# Shaping a minibinder for a DUF6270 protein

The target is a DUF6270 domain-containing protein from Phenylobacterium sp.

Target sequence: MAKVAIIGSCITRDIWPILEEPTPELLYLSRTSLPSLVAPPVVGLEPIADQPQGGISRSQRNSVLADLQKTAMEALVAYRPTHIILDFIDERYDLLQAGDALITHSWDLQESGYLGQPWAAGARRIPRTSDEAKTLWRAAAPAFVEALRTRGLLEARIIL

Starting binder: RFYFVVLNDMSFEERVDAMEEDRLDEEEFYDSLEDDDDDDDDEIREQKKEYARQIKKDIKENQ

Predicted structure:
């Protein structure tokens, strides 16, 4: 029986509903680009009160938090998917560099309130179109595949 | 342009190259689809269905 994990967008999450079919068990990971996903977590992250912004849902906030804390790979390991679908929608975002961390500069992050915290004060934006961002992505792809391999997740079928 | 690539039968370097090539080709496609949920016309809805059919085919054919 397929256990599907998705790193990407609601377009991919909703492939069963659009065909009017029941949705299987899913792990849905969103708002995390590949360079961010494999990077170290933010140091000095602080909790935020329950309504940091009026503009994002709690699900969106949880996705932002997962990107800052780098919990996606742990979630994949715990879930043990048979199929991993990557749709790369989140690669459209710039990166932020904060210390050793790389962060997905998503619209959700910008509305979350986390960028007002001290760790973000010196963060550097890396435009997605820059040579630096391209180099970081080229490094992240093999790191992601290697992380899957070392965790025993390459038995999963990876669908792009 | 819309490609589905299965990485399990590739060398490590081929997997990396496939991921980079697919990222560059598909980023525009997904961006165009995500922003129109409330205003989807029949054309966009059919594109989403075609995408869904292909992914389900890839899941099924490799079980």
């Amino acid at each position: 029986m397929a256990k599907v994990a998705i790193i990407g967008s609601c377009i991919t999450r909703d492939i069963w509903p659009i065909l009017e079919e029941p949705t299987p068990e899913l792990l849905y990971l969103s708002r995390t680009s590949l360079p961010s996903l494999v990077a170290p977590p933010v140091v000095g992250l602080e909790p935020i009160a329950d309504q940091p912004q009026g503009g994002i849902s709690r699900s969106q906030r949880n996705s932002v938090l997962a990107d800052l804390q780098k919990t996606a790979m742990e979630a994949l390991v715990a879930y043990r998917p048979t199929h991993i679908i990557l749709d790369f929608i989140d690669e459209r975002y710039d990166l932020l560099q904060a210390g050793d961390a790389l962060i997905t500069h998503s619209w959700d992050l910008q509305e979350s309130g986390y960028l007002g915290q001290p760790w973000a004060a010196g963060a550097r934006r890396i435009p997605r179109t820059s040579d630096e961002a391209k180099t970081l992505w080229r490094a992240a792809a093999p790191a992601f595949v290697e992380a899957l391999r070392t965790r025993g997740l390459l038995e999963a079928r990876i669908i792009l | 342009r819309f490609y589905f690539v299965v990485l399990n039968d590739m060398s490590f370097e081929e997997r990396v190259d496939a991921m980079e090539e697919d990222r560059l080709d598909e980023e525009e496609f997904y961006d165009s689809l995500e922003d129109d949920d409330d205003d989807d016309d029949d054309e966009i809805r059919e594109q989403k269905k075609e995408y869904a059919r292909q992914i389900k085919k890839d899941i099924k054919e490799n079980q």

All structures and binding effects here are computed predictions, not measurements.

## The binder's second helix and its neighbors

Is A52->R + R53->M + I59->Q predicted to hurt the interaction with the target? Yes, badly. In the starting binder, A52 rests on target I15 and L19, R53 on L19, and I59 on H83. The variant has no reliable pose, but arginine may crowd the spot that alanine fits, and glutamine makes a hydrophobic contact polar.

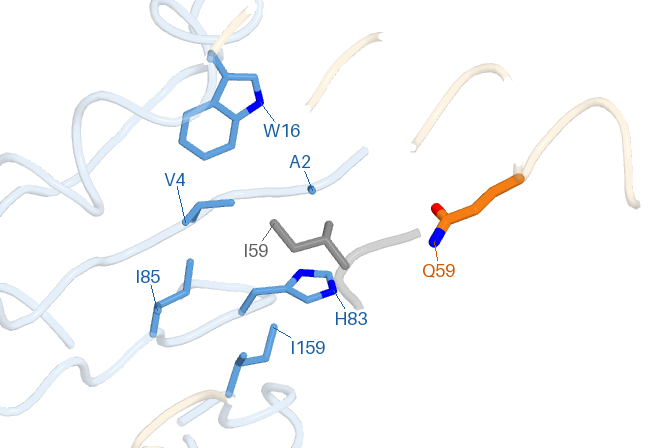
I59->Q, overlaid on the earlier pose near target W16, H83 and I85, with the old side chain gray, the new one orange and target residues blue. Throughout, dashed lines are the polar contacts of just the one model drawn; a bond that most other predictions lack is treated as absent in the text.

Does L7->G + V16->I + Y51->F improve predicted binding? No, it is a regression, and the binder's placement becomes uncertain. Binder L7 and V16 have no stable contacts to lose, whereas Y51 lies against target I11, T12 and I15 and hydrogen-bonds to T12. Phenylalanine cannot make that bond, though the backbone flexibility of glycine could also be responsible.

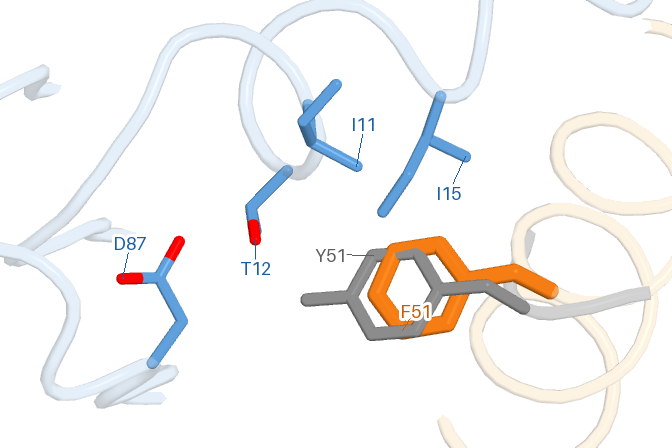
Y51->F beside target I11, T12 and I15.

Is A52->Q + I55->M + D58->M predicted to bind more strongly? No, it appears weaker, with no dependable pose. The substitutions disturb a run of contacts along the second helix: binder A52 with target I15 and L19, I55 with I15 and I85, and D58 with I159. Position 52 again grows larger and more polar, which may suit its hydrophobic neighbors poorly.

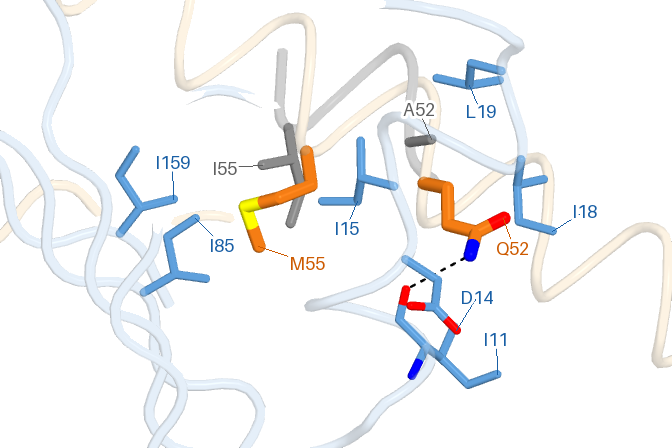
A52->Q + I55->M near target I15, L19 and I85.

Should Y51->W + N62->H count as a predicted downgrade? No, it is an upgrade and becomes the current lead. Binder W51 covers target T12 and I15, giving up tyrosine's hydrogen bond and its contact with I11. H62 keeps asparagine's interactions with target R157 and adds a backbone hydrogen bond to H83. The broader ring or the extra bond may help, and the bond to T12 seems dispensable.

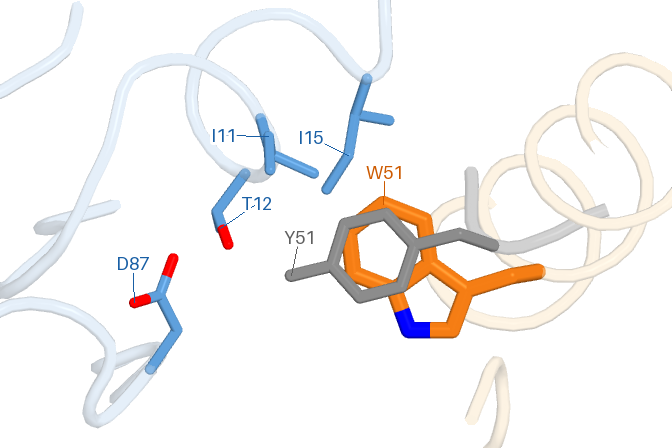
Y51->W beside target I11, T12 and I15.

Would R1->H + V16->F + K56->L be expected to harm binding? Yes, it likely does. Binder L56 adds contact with target W16 but cannot keep lysine's salt bridge to E21. F16 retains only target A141, where valine also touches P142, and position 1 loses a faint contact. Larger or greasier side chains apparently fail to repay these losses.

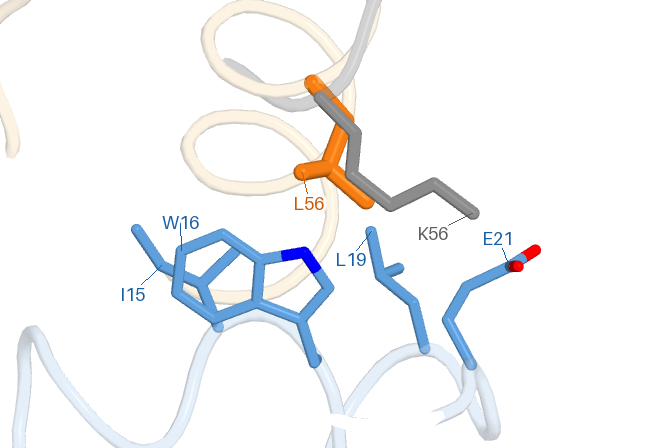
K56->L among target W16, L19 and E21.

## The first helix and the target's F88 to R92 stretch

Is E27->D + Y30->D + R53->F an improvement in the predictions? No, it is a large regression that leaves the pose unresolved. In the current lead, binder E27 forms a salt bridge with target R128, Y30 leans on I89, and R53 touches L19. Replacing an aromatic ring with a small charged group beside isoleucine is a plausible cause, though it is not isolated.

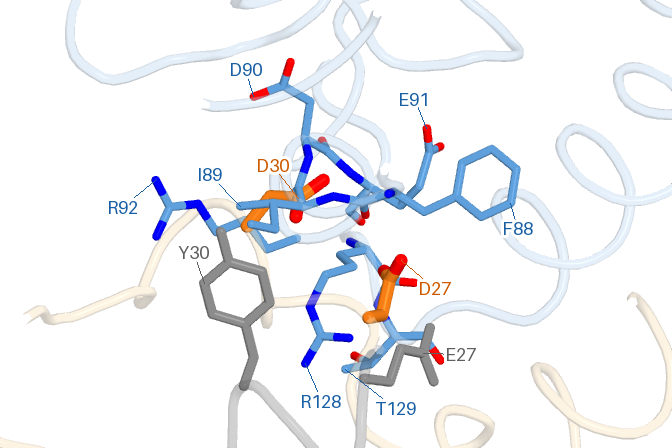
Y30->D + E27->D, overlaid on the earlier pose near target I89, R92 and R128.

Does R23->L + Y30->N give tighter predicted binding? No, binding looks weaker, and no trustworthy pose emerges. Binder R23 lies across target F88, E91 and W137, a partly aromatic surface that leucine could reasonably suit. Asparagine removes the ring that meets target I89, so suspicion falls on position 30 again.

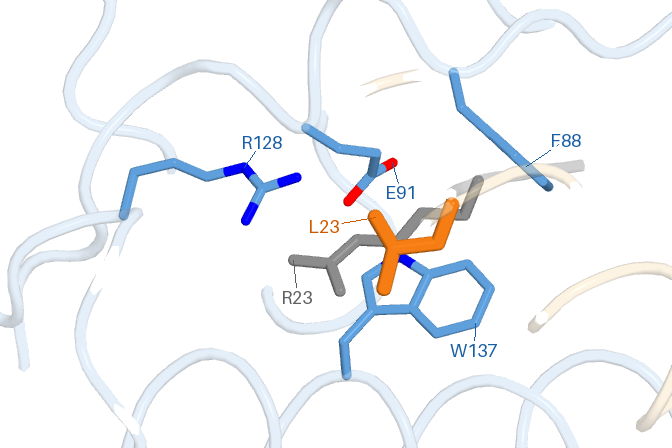
R23->L near target F88, E91 and W137.

Is E26->A + E27->Q predicted to be a step down? No, it is a step up, and both substitutions carry forward. Binder A26 only grazes target F88, and Q27 gives up the salt bridge to R128. Shedding two negative charges near hydrophobic F88 and acidic E91 may outweigh that loss. Elsewhere, binder N8 gains a hydrogen bond to the backbone of target L154, and R15 reaches V145.

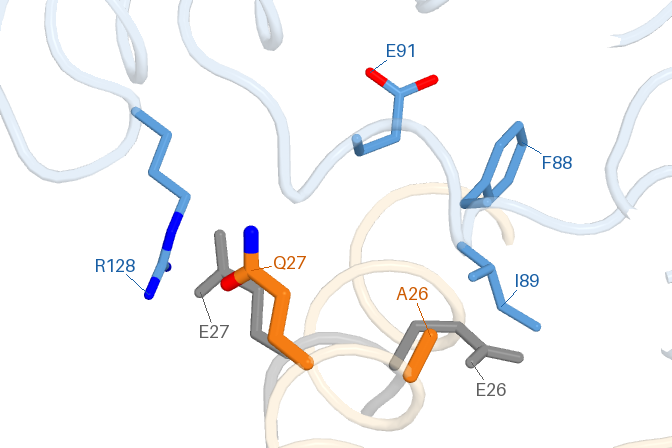
E27->Q + E26->A near target F88, E91 and R128.

Is Q27->R + K56->H likely to damage the modelled interaction? Yes, severely. Binder R27 hydrogen-bonds to the backbone of target R128 but brings two positive charges together. H56 gains a hydrogen bond to target W16 while losing the salt bridge to E21. Both substitutions plausibly pay more in charge interactions than their new bonds return.

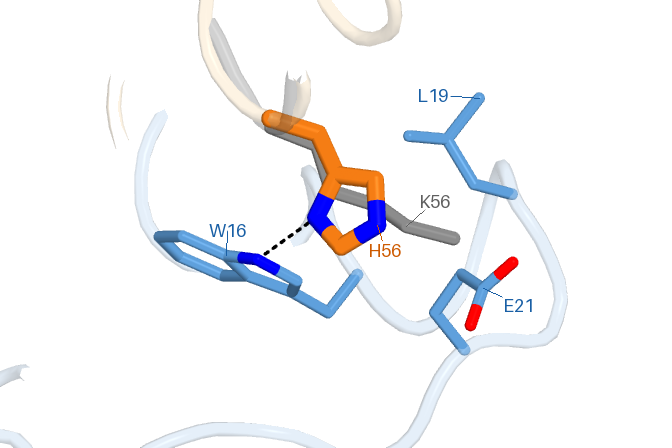
K56->H among target W16, L19 and E21.

## The surface around target I11

Does V5->A + F29->Y + K48->Y represent better predicted binding? Yes, and this becomes the current lead. Binder Y48 keeps lysine's contacts with target I11 and I18 and adds a hydrogen bond to the I11 backbone. Y29 settles against target I11 and I89, where phenylalanine has no lasting contact, while A5 preserves valine's backbone pairing with L160. The tyrosines probably share the credit, since rings suit this isoleucine-rich surface.

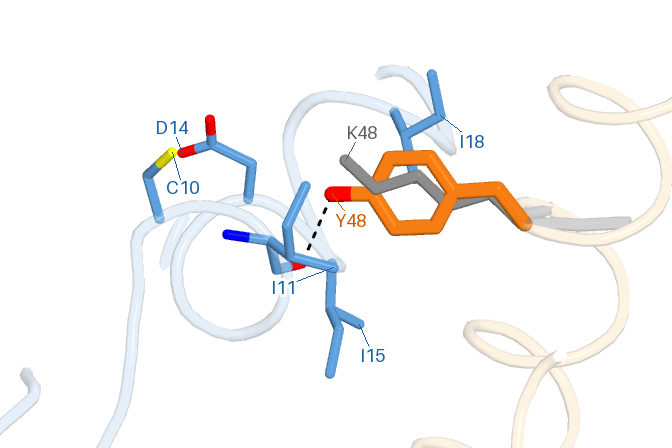
K48->Y beside target I11, D14 and I18.

## The target's C-terminal strand and nearby helices

Is F2->W + L7->W + Q63->K expected to bind more tightly? No, it appears far weaker. Binder positions 2 and 63 have only faint contacts to lose. W7 keeps the backbone bond to target I158 and reaches further, to F144, V145, L148 and L154. However, binder Y3 and A5 lose their packing on target L160, and N8 its bond to L154, suggesting that tryptophan displaces its neighbors.

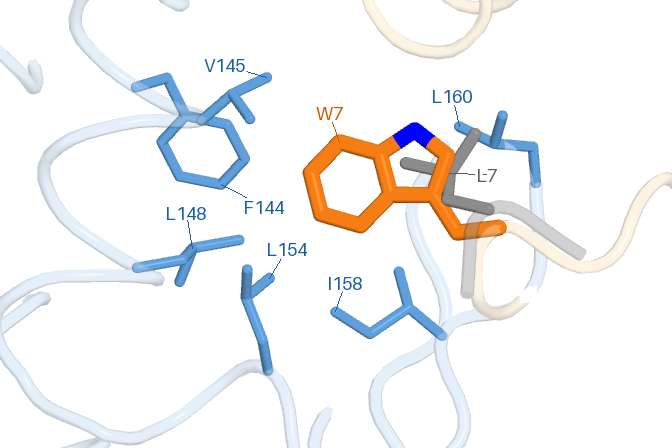
L7->W among target F144, V145, L148, L154, I158 and L160.

Would R23->I + Y30->K be a downgrade in predicted binding? Yes, a large one. Binder Y30 rests on target R92 in the current lead, and lysine puts a positive charge beside that arginine. I23 keeps target E91 and W137 but loses F88. Repulsion may contribute, as may isoleucine's branching close to the helix backbone.

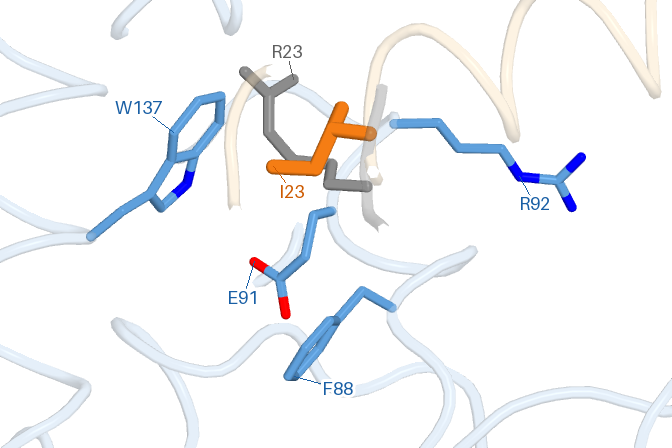
R23->I near target F88, E91 and W137, with the old binder overlaid on the new pose.

Is N8->Q + R15->E + Y29->E predicted to weaken the interaction? Yes, greatly. Binder Q8 still bonds to the backbone of target A156 and I158 but misses L154. E15 loses target V145, and E29 loses I11 and I89. Asparagine's length may matter, and the glutamates seem poor partners for these hydrophobic residues.

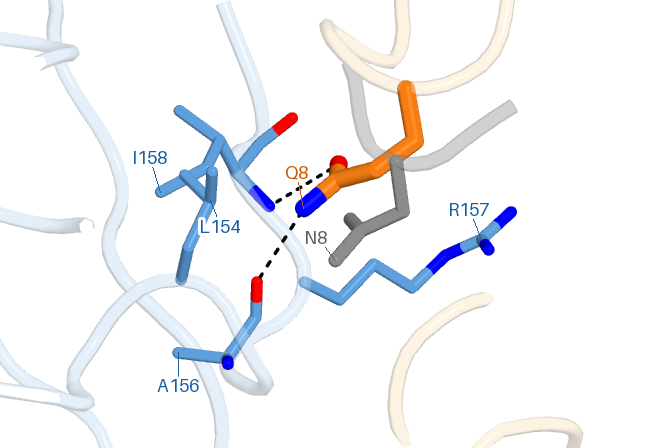
N8->Q beside target L154, A156, R157 and I158.

Does M19->Y + R45->M raise the predicted affinity? No, it lowers it sharply. Binder M19 nestles among target F88, A141, F144 and L160, whereas tyrosine keeps only F88 of these and adds W137. M45 makes firmer contact with target I18 than arginine does. The likelier problem is that a rigid ring cannot follow flexible methionine into its hydrophobic recess.

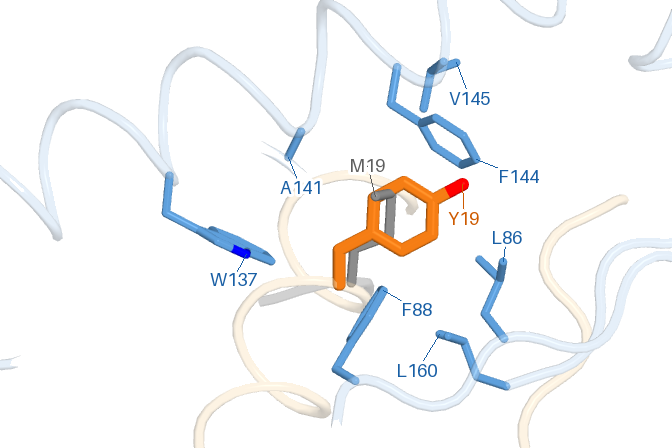
M19->Y near target F88, W137, A141, F144 and L160.

Is L7->F + R53->A modelled as a stronger binder? No, it appears comparable, so the current lead stands. Binder F7 keeps the backbone bond to target I158 and adds contacts with V145 and L154, while A53 nearly lets go of L19. The effects may cancel, or both positions may tolerate these substitutions.

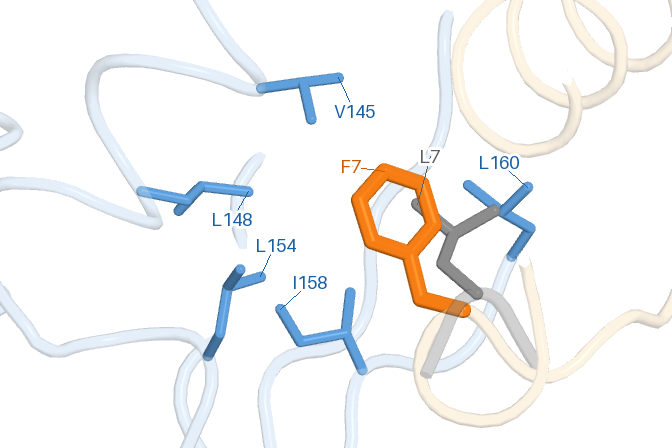
L7->F among target V145, L154, I158 and L160.

Should F12->L + R23->L be read as a predicted setback? No, it is an advance, and both substitutions are kept. The contacts do not explain it: binder L12 still touches target P142 and V145, and L23 still touches F88, E91 and W137. Leucine may simply fit these surfaces better. Its presence at position 23 here makes Y30->N the likelier cause of the earlier round's loss, although the surrounding sequence has changed.

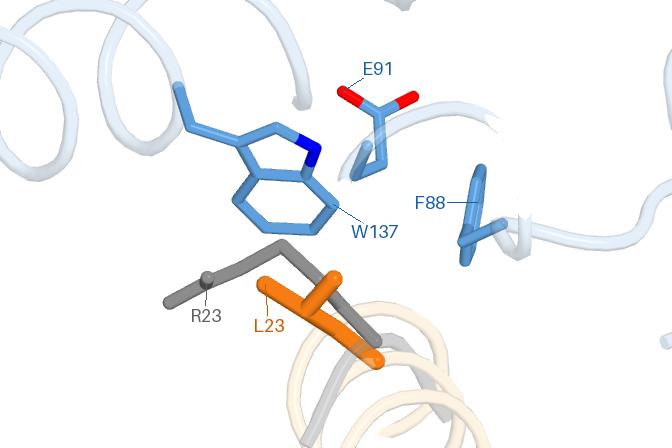
R23->L against target F88, E91 and W137.

Is L12->Q + I59->Q expected to hurt binding? Yes, heavily, and the pose can no longer be trusted. Binder L12 covers target P142 and V145, and I59 lies against H83. Glutamine makes both contacts polar, which probably weakens them, but neither substitution is tested alone.

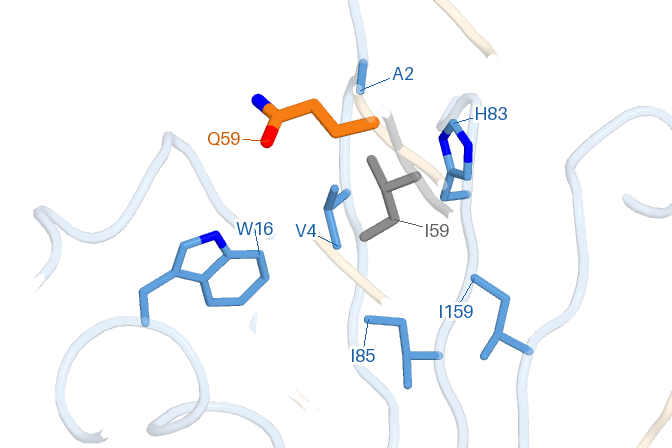
I59->Q, overlaid on the earlier pose near target W16, H83 and I85.

## What the target favors

The best design comes from the F12->L + R23->L round. It has a confident modelled interface and is predicted to bind far better than the start.

Final binder: RFYFAVLNDMSLEERVDAMEEDLLDAQEYYDSLEDDDDDDDDEIREQYKEWARQIKKDIKEHQ

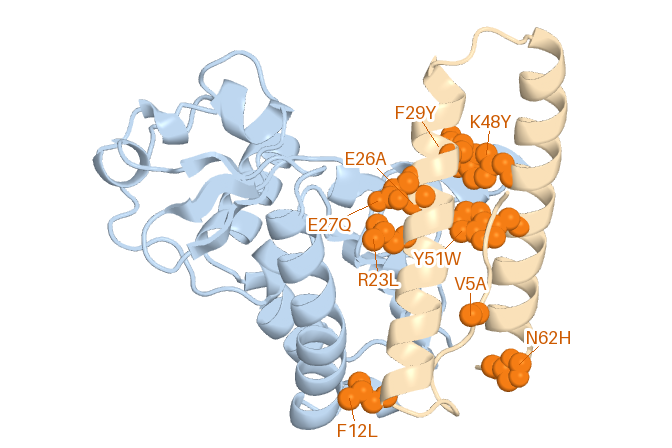
The final complex, with the target pale blue, the binder pale orange and side chains that differ from the start as orange spheres.

Because substitutions come in groups, the preferences at single positions are inferences. The predictions favor an N-terminal segment that pairs its backbone with target I158 and L160 through binder positions 7 and 5. Leucine or phenylalanine suits position 7, and asparagine at 8 bonds to the target's backbone.

On the first helix, they favor leucine at 12 against target P142 and V145, methionine at 19 between F88 and A141, and leucine at 23 against F88 and W137. Neutral residues suit 26 and 27, while tyrosines at 29 and 30 meet target I11, I89 and R92.

On the second helix and beyond, they favor Y48 and W51 over the target's I11 to I18 stretch, small A52 by I15 and L19, and hydrophobic I55 and I59. Binder K56 and D58 supply salt bridges to target E21 and R157, and H62 bonds to H83 and R157.

The predictions disfavor variants with positive charge beside target R92 or R128, tryptophan at binder position 7, tyrosine at 19, or no lysine at 56. They also disfavor those that place polar side chains at 12, 52 or 59, or remove the rings at 29 or 30.